Researcher: The target is the chromosome segregation protein ParM from Serratia.

Target sequence: MPAPSKPGRLSAIQKDVLFLLASIEARGNDRPVPVATLLQMINRVRVESVFATNFRASCHTLGARQLVNTFRNEQRHLALMLTDNGRECAALIVAKRTQVS

Starting minibinder: MSEEEKIAIALLMKKILSGESKSERLAYKRFRDEEPRRGIIEEIREEAERRGVDVDELIRELEEAKDDEKKFIKALRKIVKAIKSKQ

Structure prediction before any mutation:
Amino acid sequence: MPAPSKPGRLSAIQKDVLFLLASIEARGNDRPVPVATLLQMINRVRVESVFATNFRASCHTLGARQLVNTFRNEQRHLALMLTDNGRECAALIVAKRTQVS
Amino acid sequence: MSEEEKIAIALLMKKILSGESKSERLAYKRFRDEEPRRGIIEEIREEAERRGVDVDELIRELEEAKDDEKKFIKALRKIVKAIKSKQ
Repeated sequence: MPAPSKPGRLSAIQKDVLFLLASIEARGNDRPVPVATLLQMINRVRVESVFATNFRASCHTLGARQLVNTFRNEQRHLALMLTDNGRECAALIVAKRTQVS
Repeated sequence: MSEEEKIAIALLMKKILSGESKSERLAYKRFRDEEPRRGIIEEIREEAERRGVDVDELIRELEEAKDDEKKFIKALRKIVKAIKSKQ
């Protein structure tokens, strides 16, 4: 049986993606979220905007770590949805960001 | 305000709670417009309510500081301290 390797350290952007996906689900969304939408939301809360190429790479890393499933629509736009592992990770991120001792 | 904007404000407030100073200045810029201001206040109240913290006076201080960045950030930090001091 393979022991699950701990995922490597998540970048701040990757933590934001997981947080946003969890928040969107909590508000009733049941469909994959377009990467362009996530990027726009993240860039609204950053002083330095993230370039689309770097953002797509971060999203693919999340997919490779099995924290999200990746989808493409008919227009080939990438979209993401949390896996069960991704939801667990997002819950930890949410708890840590609101963590008070 | 759109659902996407509400969620973006929620992310902004979580970054502020985690101590990110750049997010404080960004919150100040957004607070100058009525709609984002209401969203920021709503998020503060929701976080405070989850923890049983009364922030009404601090929110009034925040609103009175909407045109003064230093006062705004000082008021915002008082709110963060109050929220984080109660669990």

Every structure and binding outcome we discuss is a computational prediction rather than a measurement.

Does the binder's Lys14→Asn mutation improve binding?

Modeller: Yes, an improvement is predicted, so Asn14 is kept. In the binder's first helix, Lys14 lies against the target's Phe19, Arg97 and Thr98. The shorter asparagine still reaches Phe19 and Arg97 but not Thr98, and the binder's Arg51 loses its hydrogen bond to the Thr98 backbone. Removing a positive charge beside Arg97 may outweigh those losses.

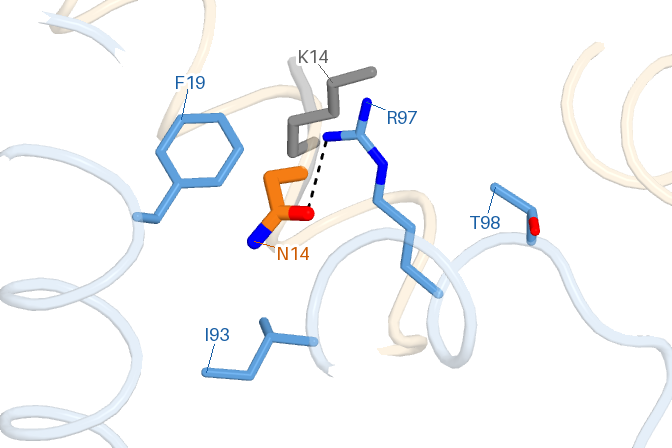
Lys14→Asn near the target's Phe19, Arg97 and Thr98, with the old side chain gray, the new one orange and target residues blue. In every panel, a dashed line is a polar contact in that particular model; some don't hold up in repeat predictions, and the text doesn't count them.

Researcher: How does Leu12→Arg, in the same helix, change binding?

Modeller: It sharply erodes predicted binding, and Leu12 stays. Both side chains touch the target's Val45. Arginine adds a hydrogen bond to the backbone of the target's Arg44, which also forms a salt bridge with the binder's Glu5. Those gains probably cannot pay for replacing a hydrophobic partner of Val45 with a positive charge in an arginine-rich region.

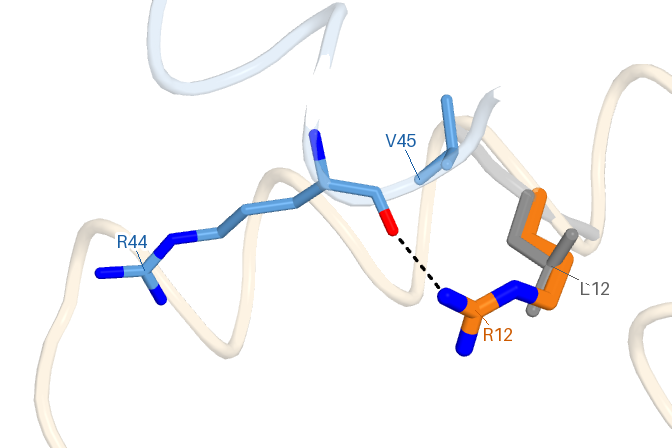
Leu12→Arg beside the target's Arg44 and Val45.

Researcher: Is Glu47→Lys, in the binder's third helix, expected to increase affinity?

Modeller: No, essentially no change is expected, so it is not adopted. Glu47 only grazes the target's Thr98, and lysine has no consistent contact. Elsewhere, the binder's Glu5 gains a salt bridge to Arg44, while its Arg51 leaves Thr98. This position seems too peripheral for a charge reversal to matter.

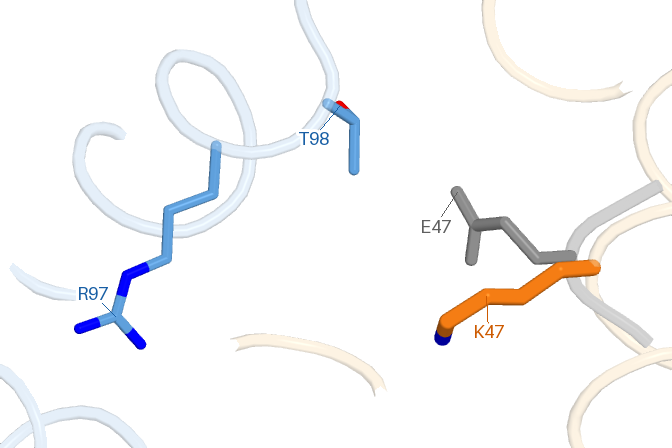
Glu47→Lys with the target's Arg97 and Thr98.

Researcher: How does Leu26→Glu affect the thermodynamic favourability of binding?

Modeller: The computed favourability goes down, and the mutant is set aside. From the binder's second helix, Leu26 rests on the target's Val45 and Arg46, where a helix gives way to a loop. Glutamate loses both and touches Val47 instead. It forms no salt bridge with Arg46, so its charge may sit at the interface uncompensated.

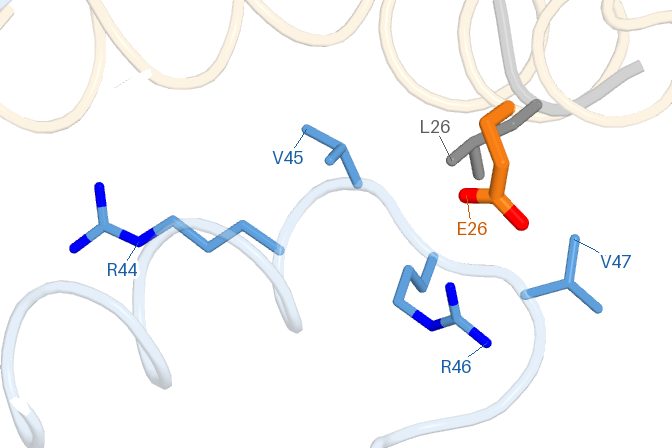
Leu26→Glu alongside the target's Arg44, Val45, Arg46 and Val47.

Researcher: Is Leu26→Pro an improvement on the best design so far?

Modeller: No, predicted binding is neither better nor worse, so Leu26 remains. Proline keeps the target's Val45 and Arg46 and adds Val47. The binder's Lys15 settles against Asp16 and its Glu20 forms a salt bridge with Arg97, but its Leu11 and Lys15 lose Val45 and its Arg51 loses Thr98. The gains and losses may simply cancel.

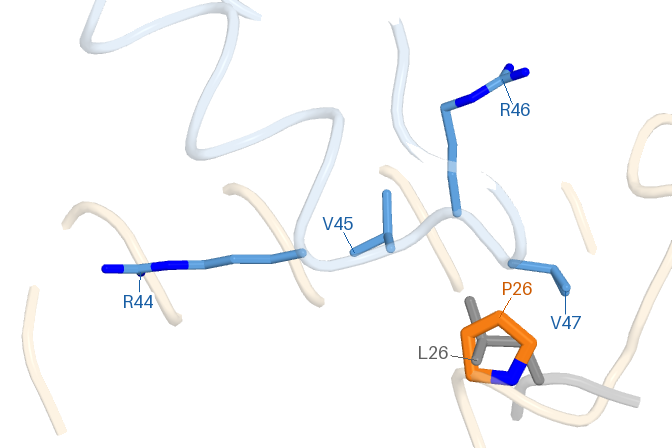
Leu26→Pro with the target's Arg44 through Val47.

Researcher: What does Ala8→Ser, in the first helix, do to binding?

Modeller: It boosts predicted binding and is carried forward with Asn14. Ala8 sits against the target's Arg44. Serine preserves that contact and adds a hydrogen bond to the backbone of the target's Met41, although the binder's Lys15 slips off Val45. The likely advantage is a hydroxyl that finds a partner while adding very little bulk.

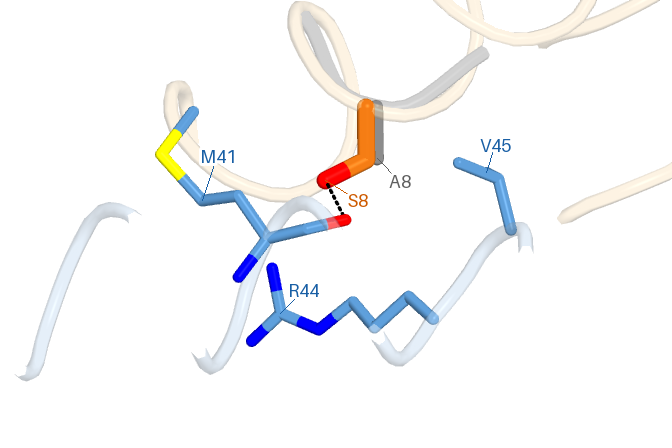
Ala8→Ser next to the target's Met41, Arg44 and Val45.

Researcher: Should Ile7→Val, Leu17→Phe and Leu26→Arg together increase affinity?

Modeller: No, a decrease is expected, and none is kept. In the first helix, Val7 retains isoleucine's contacts with the target's Ile24, Arg27 and Met41 and adds Leu20, while Phe17, like leucine, merely brushes Arg97. Arg26 keeps Val45 but loses Arg46, and the binder's Arg30 loses its hydrogen bond to the Arg44 backbone. Repulsion between Arg26 and the target's arginines is plausible, but no single mutation can be blamed.

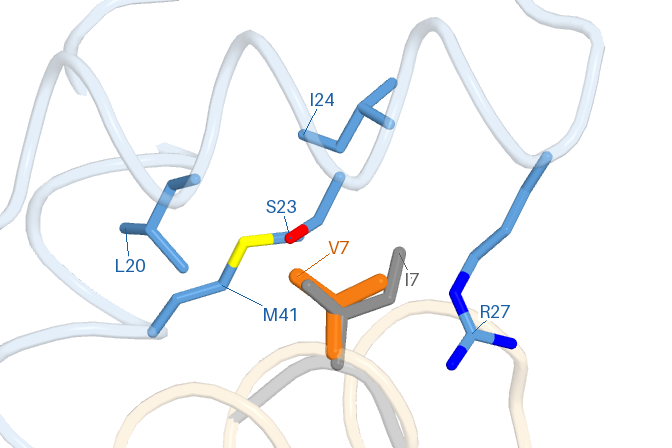
Ile7→Val among the target's Leu20, Ser23, Ile24, Arg27 and Met41.

Researcher: Does binding become more or less favourable with Glu47→Ile?

Modeller: It is about as favourable as before in the model, so Glu47 stays. Neither side chain holds a steady contact with the target here, which presumably leaves a hydrophobic replacement nothing to bury itself against.

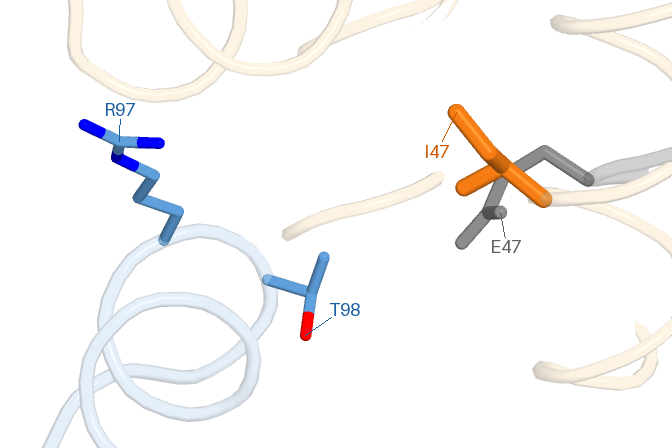
Glu47→Ile with the target's Arg97 and Thr98.

Researcher: Does combining Glu4→Asp, Lys15→Ile and Ser18→Ile, all in the first helix, improve binding?

Modeller: No, a large regression is predicted, and all three are dropped. Glu4 lies on the target's Thr37 and Met41, whereas the shorter aspartate hardly reaches Met41. Ile15 gives up lysine's salt bridge with Asp16 and touches Arg46, and Ile18 presses on Arg97, which serine only skims. The binder's Ser8 also loses its Met41 hydrogen bond and its Arg44 contact.

The binder's Lys22 and Leu26 pick up the target's Val47, and Lys22 pairs with Glu48. That suggests a shift toward the loop at the expense of the first helix's anchors, though the individual effects cannot be separated.

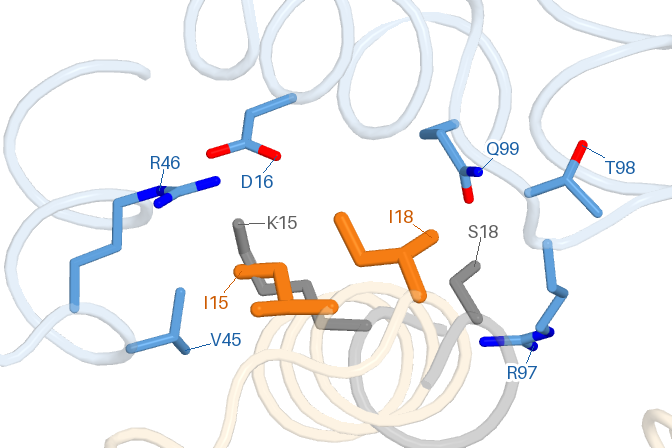
Lys15→Ile and Ser18→Ile with the target's Asp16, Val45, Arg46, Arg97 and Thr98.

Researcher: How does Leu17→Val change binding?

Modeller: It leaves predicted binding much as it is, so Leu17 remains. Valine sits more firmly against the target's Arg97 than leucine does, but a small contact at the rim apparently adds little.

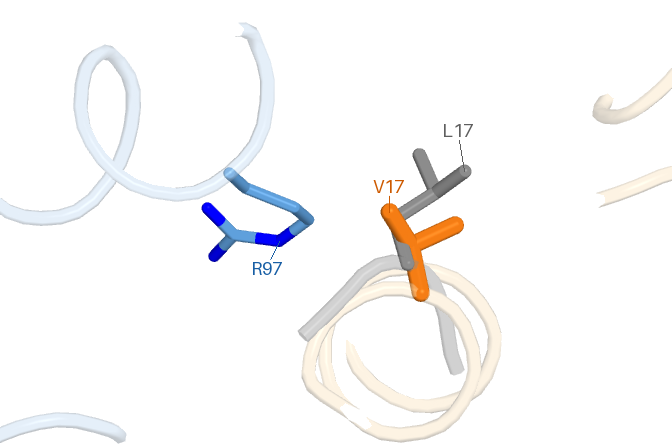
Leu17→Val beside the target's Arg97.

Researcher: Is higher affinity expected from Ser18→Gly?

Modeller: No, little change is expected, and Ser18 stays. Both residues make only glancing contact with the target's Arg97, so the serine hydroxyl seems to contribute little to the interface.

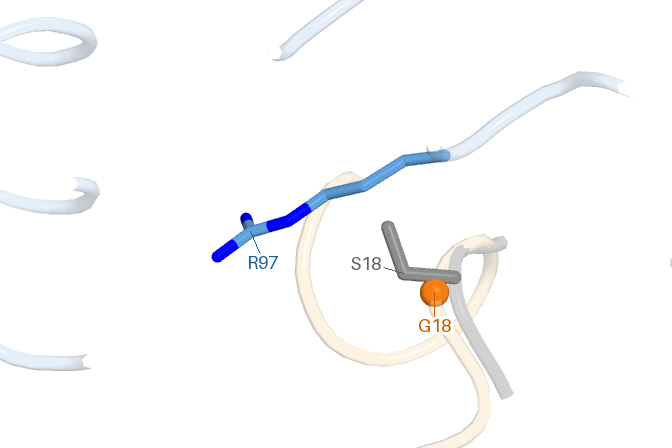
Ser18→Gly near the target's Arg97.

Researcher: What happens to the favourability of binding with Ala10→Asp, in the first helix?

Modeller: It is predicted to fall, so Ala10 is retained. Alanine lies against the target's Phe19. Aspartate keeps that contact and adds a salt bridge with Arg97, while the binder's Lys15 regains Val45. The contacts alone don't explain the decline. Stripping water from a carboxylate beside an aromatic ring may cost more than the salt bridge returns.

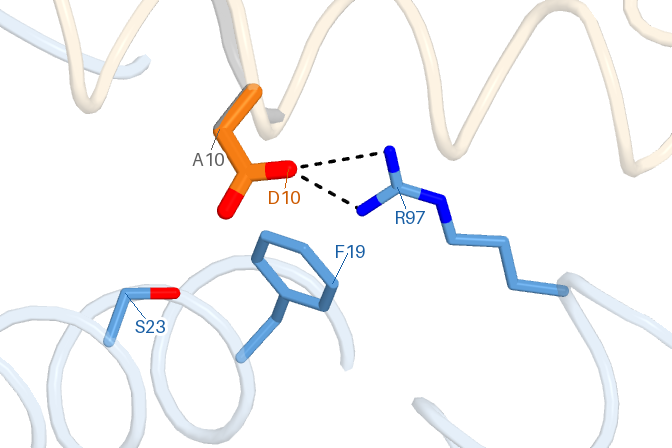
Ala10→Asp with the target's Phe19, Ser23 and Arg97.

Researcher: Does the neighbouring Leu11→Trp represent an improvement?

Modeller: No, it is a severe predicted regression, and Leu11 stays. Leucine nestles among the target's Asp16, Phe19, Leu20, Ile42 and Val45, a mostly hydrophobic pocket. With tryptophan, the binder's placement is too uncertain to describe new contacts. The likeliest reading is that the bulky ring does not fit.

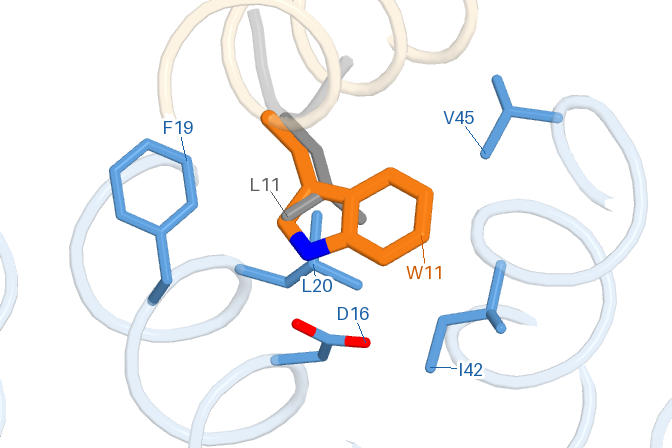
Leu11→Trp with the target's Asp16, Phe19, Leu20, Ile42 and Val45.

Researcher: What is the effect of Leu26→Ala on binding?

Modeller: It strengthens predicted binding, so Ala26 joins Ser8 and Asn14. Alanine loses the target's Val45 but keeps Arg46. The binder's Ile7 gains Ser23 and its Lys15 lies against Asp16, although its Glu20 comes near that same acidic residue and its Arg30 loses the Arg44 backbone hydrogen bond.

A smaller side chain may let the helices settle better. Leucine, proline and alanine are all uncharged and all touch Arg46, whereas both mutants with a charge here lose that contact and fare worse, the arginine one alongside other mutations.

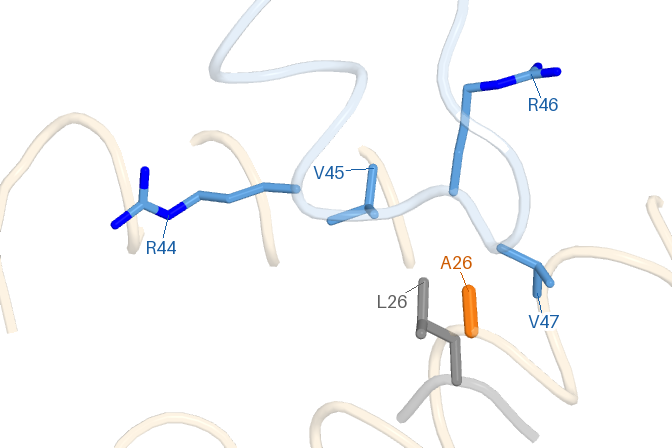
Leu26→Ala facing the target's Arg44, Val45, Arg46 and Val47.

Researcher: Are Ile9→Tyr, Lys29→Leu and Ala75→Val together expected to raise affinity?

Modeller: Yes, an increase is expected, and all three are kept. In the first helix, Tyr9 reaches the target's Val45, where isoleucine has no lasting contact. In the second, Leu29 rests on Val47, which lysine scarcely touches. Position 75, in the fifth helix, has no steady target contact either way.

The binder's Ser8 also gains a hydrogen bond to Arg44, and its Arg30 bonds to the backbones of Arg44 and Arg46. Covering the target's valines with hydrophobic surface could explain the gain, but the credit belongs to the set.

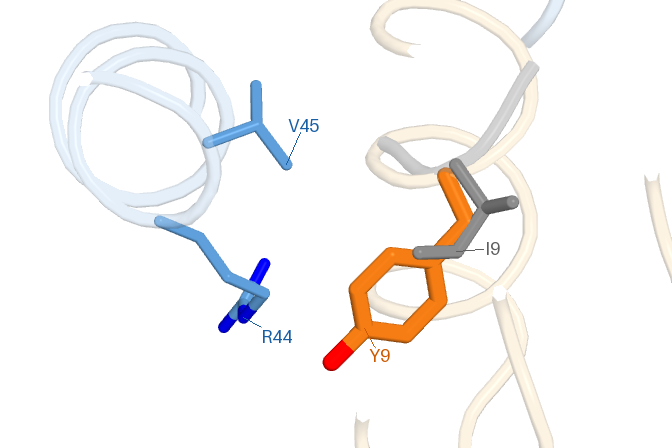
Ile9→Tyr beside the target's Arg44 and Val45.

Researcher: How is the favourability of binding affected by Glu47→Ala?

Modeller: It is essentially unaffected in the prediction, so Glu47 stays. Alanine loses the faint contact with the target's Thr98, and the binder's Arg51 loses its hydrogen bond to that residue's backbone. As with lysine and isoleucine, the side chain here appears to matter little.

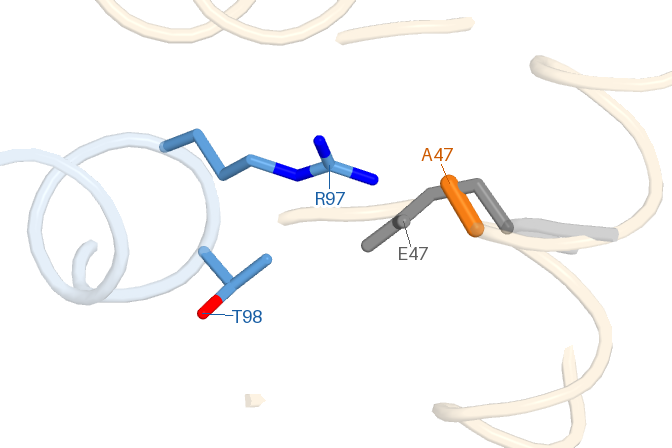
Glu47→Ala with the target's Arg97 and Thr98.

Researcher: Which design is best overall?

Modeller: The one carrying Ala8→Ser, Ile9→Tyr, Lys14→Asn, Leu26→Ala, Lys29→Leu and Ala75→Val. It is predicted to bind far better than the starting design, with a confidently modelled interface.

Final sequence: MSEEEKISYALLMNKILSGESKSERAAYLRFRDEEPRRGIIEEIREEAERRGVDVDELIRELEEAKDDEKKFIKVLRKIVKAIKSKQ

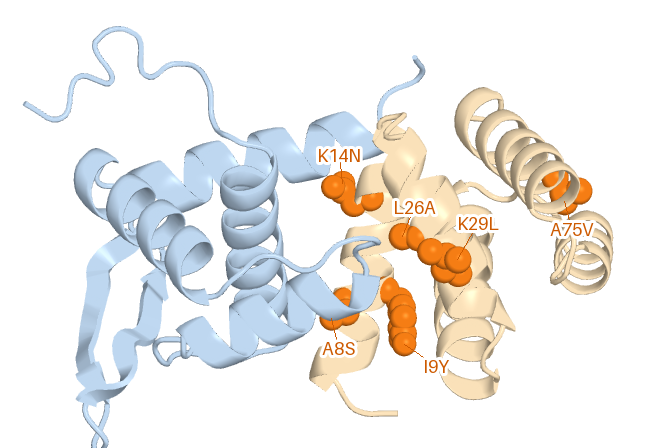
The final complex, with the target pale blue, the binder pale orange and side chains that differ from the start as orange spheres.

Researcher: What does this target want from a binder?

Modeller: The predictions favor a first helix with a snug hydrophobic core. The binder's Leu11 fills the pocket by the target's Phe19, Leu20 and Ile42, its Ile7 covers Ile24 and Met41, its Ala10 meets Phe19, and its Leu12 and Tyr9 cover Val45. Around that core, they favor a small hydroxyl at binder position 8 for the Met41 backbone and a neutral amide at 14 beside Arg97. Salt bridges from the binder's Glu3 to Arg27 and Lys15 to Asp16 persist, though neither is tested alone.

On the second helix, the favored arrangement has a small uncharged residue at 26, a hydrophobic one at 29 against the target's Val47, and Arg30 bonding to the backbone of Arg44 and Arg46. Binder positions 17, 18 and 47 offer little in the single mutants tried.

The predictions argue against tryptophan's bulk at 11, against charge at 10, 12 or 26, and against changing Glu4, Lys15 and Ser18 together as tried here. A new salt bridge or hydrogen bond appears to be a poor trade when it puts a charge against the target's hydrophobic surface.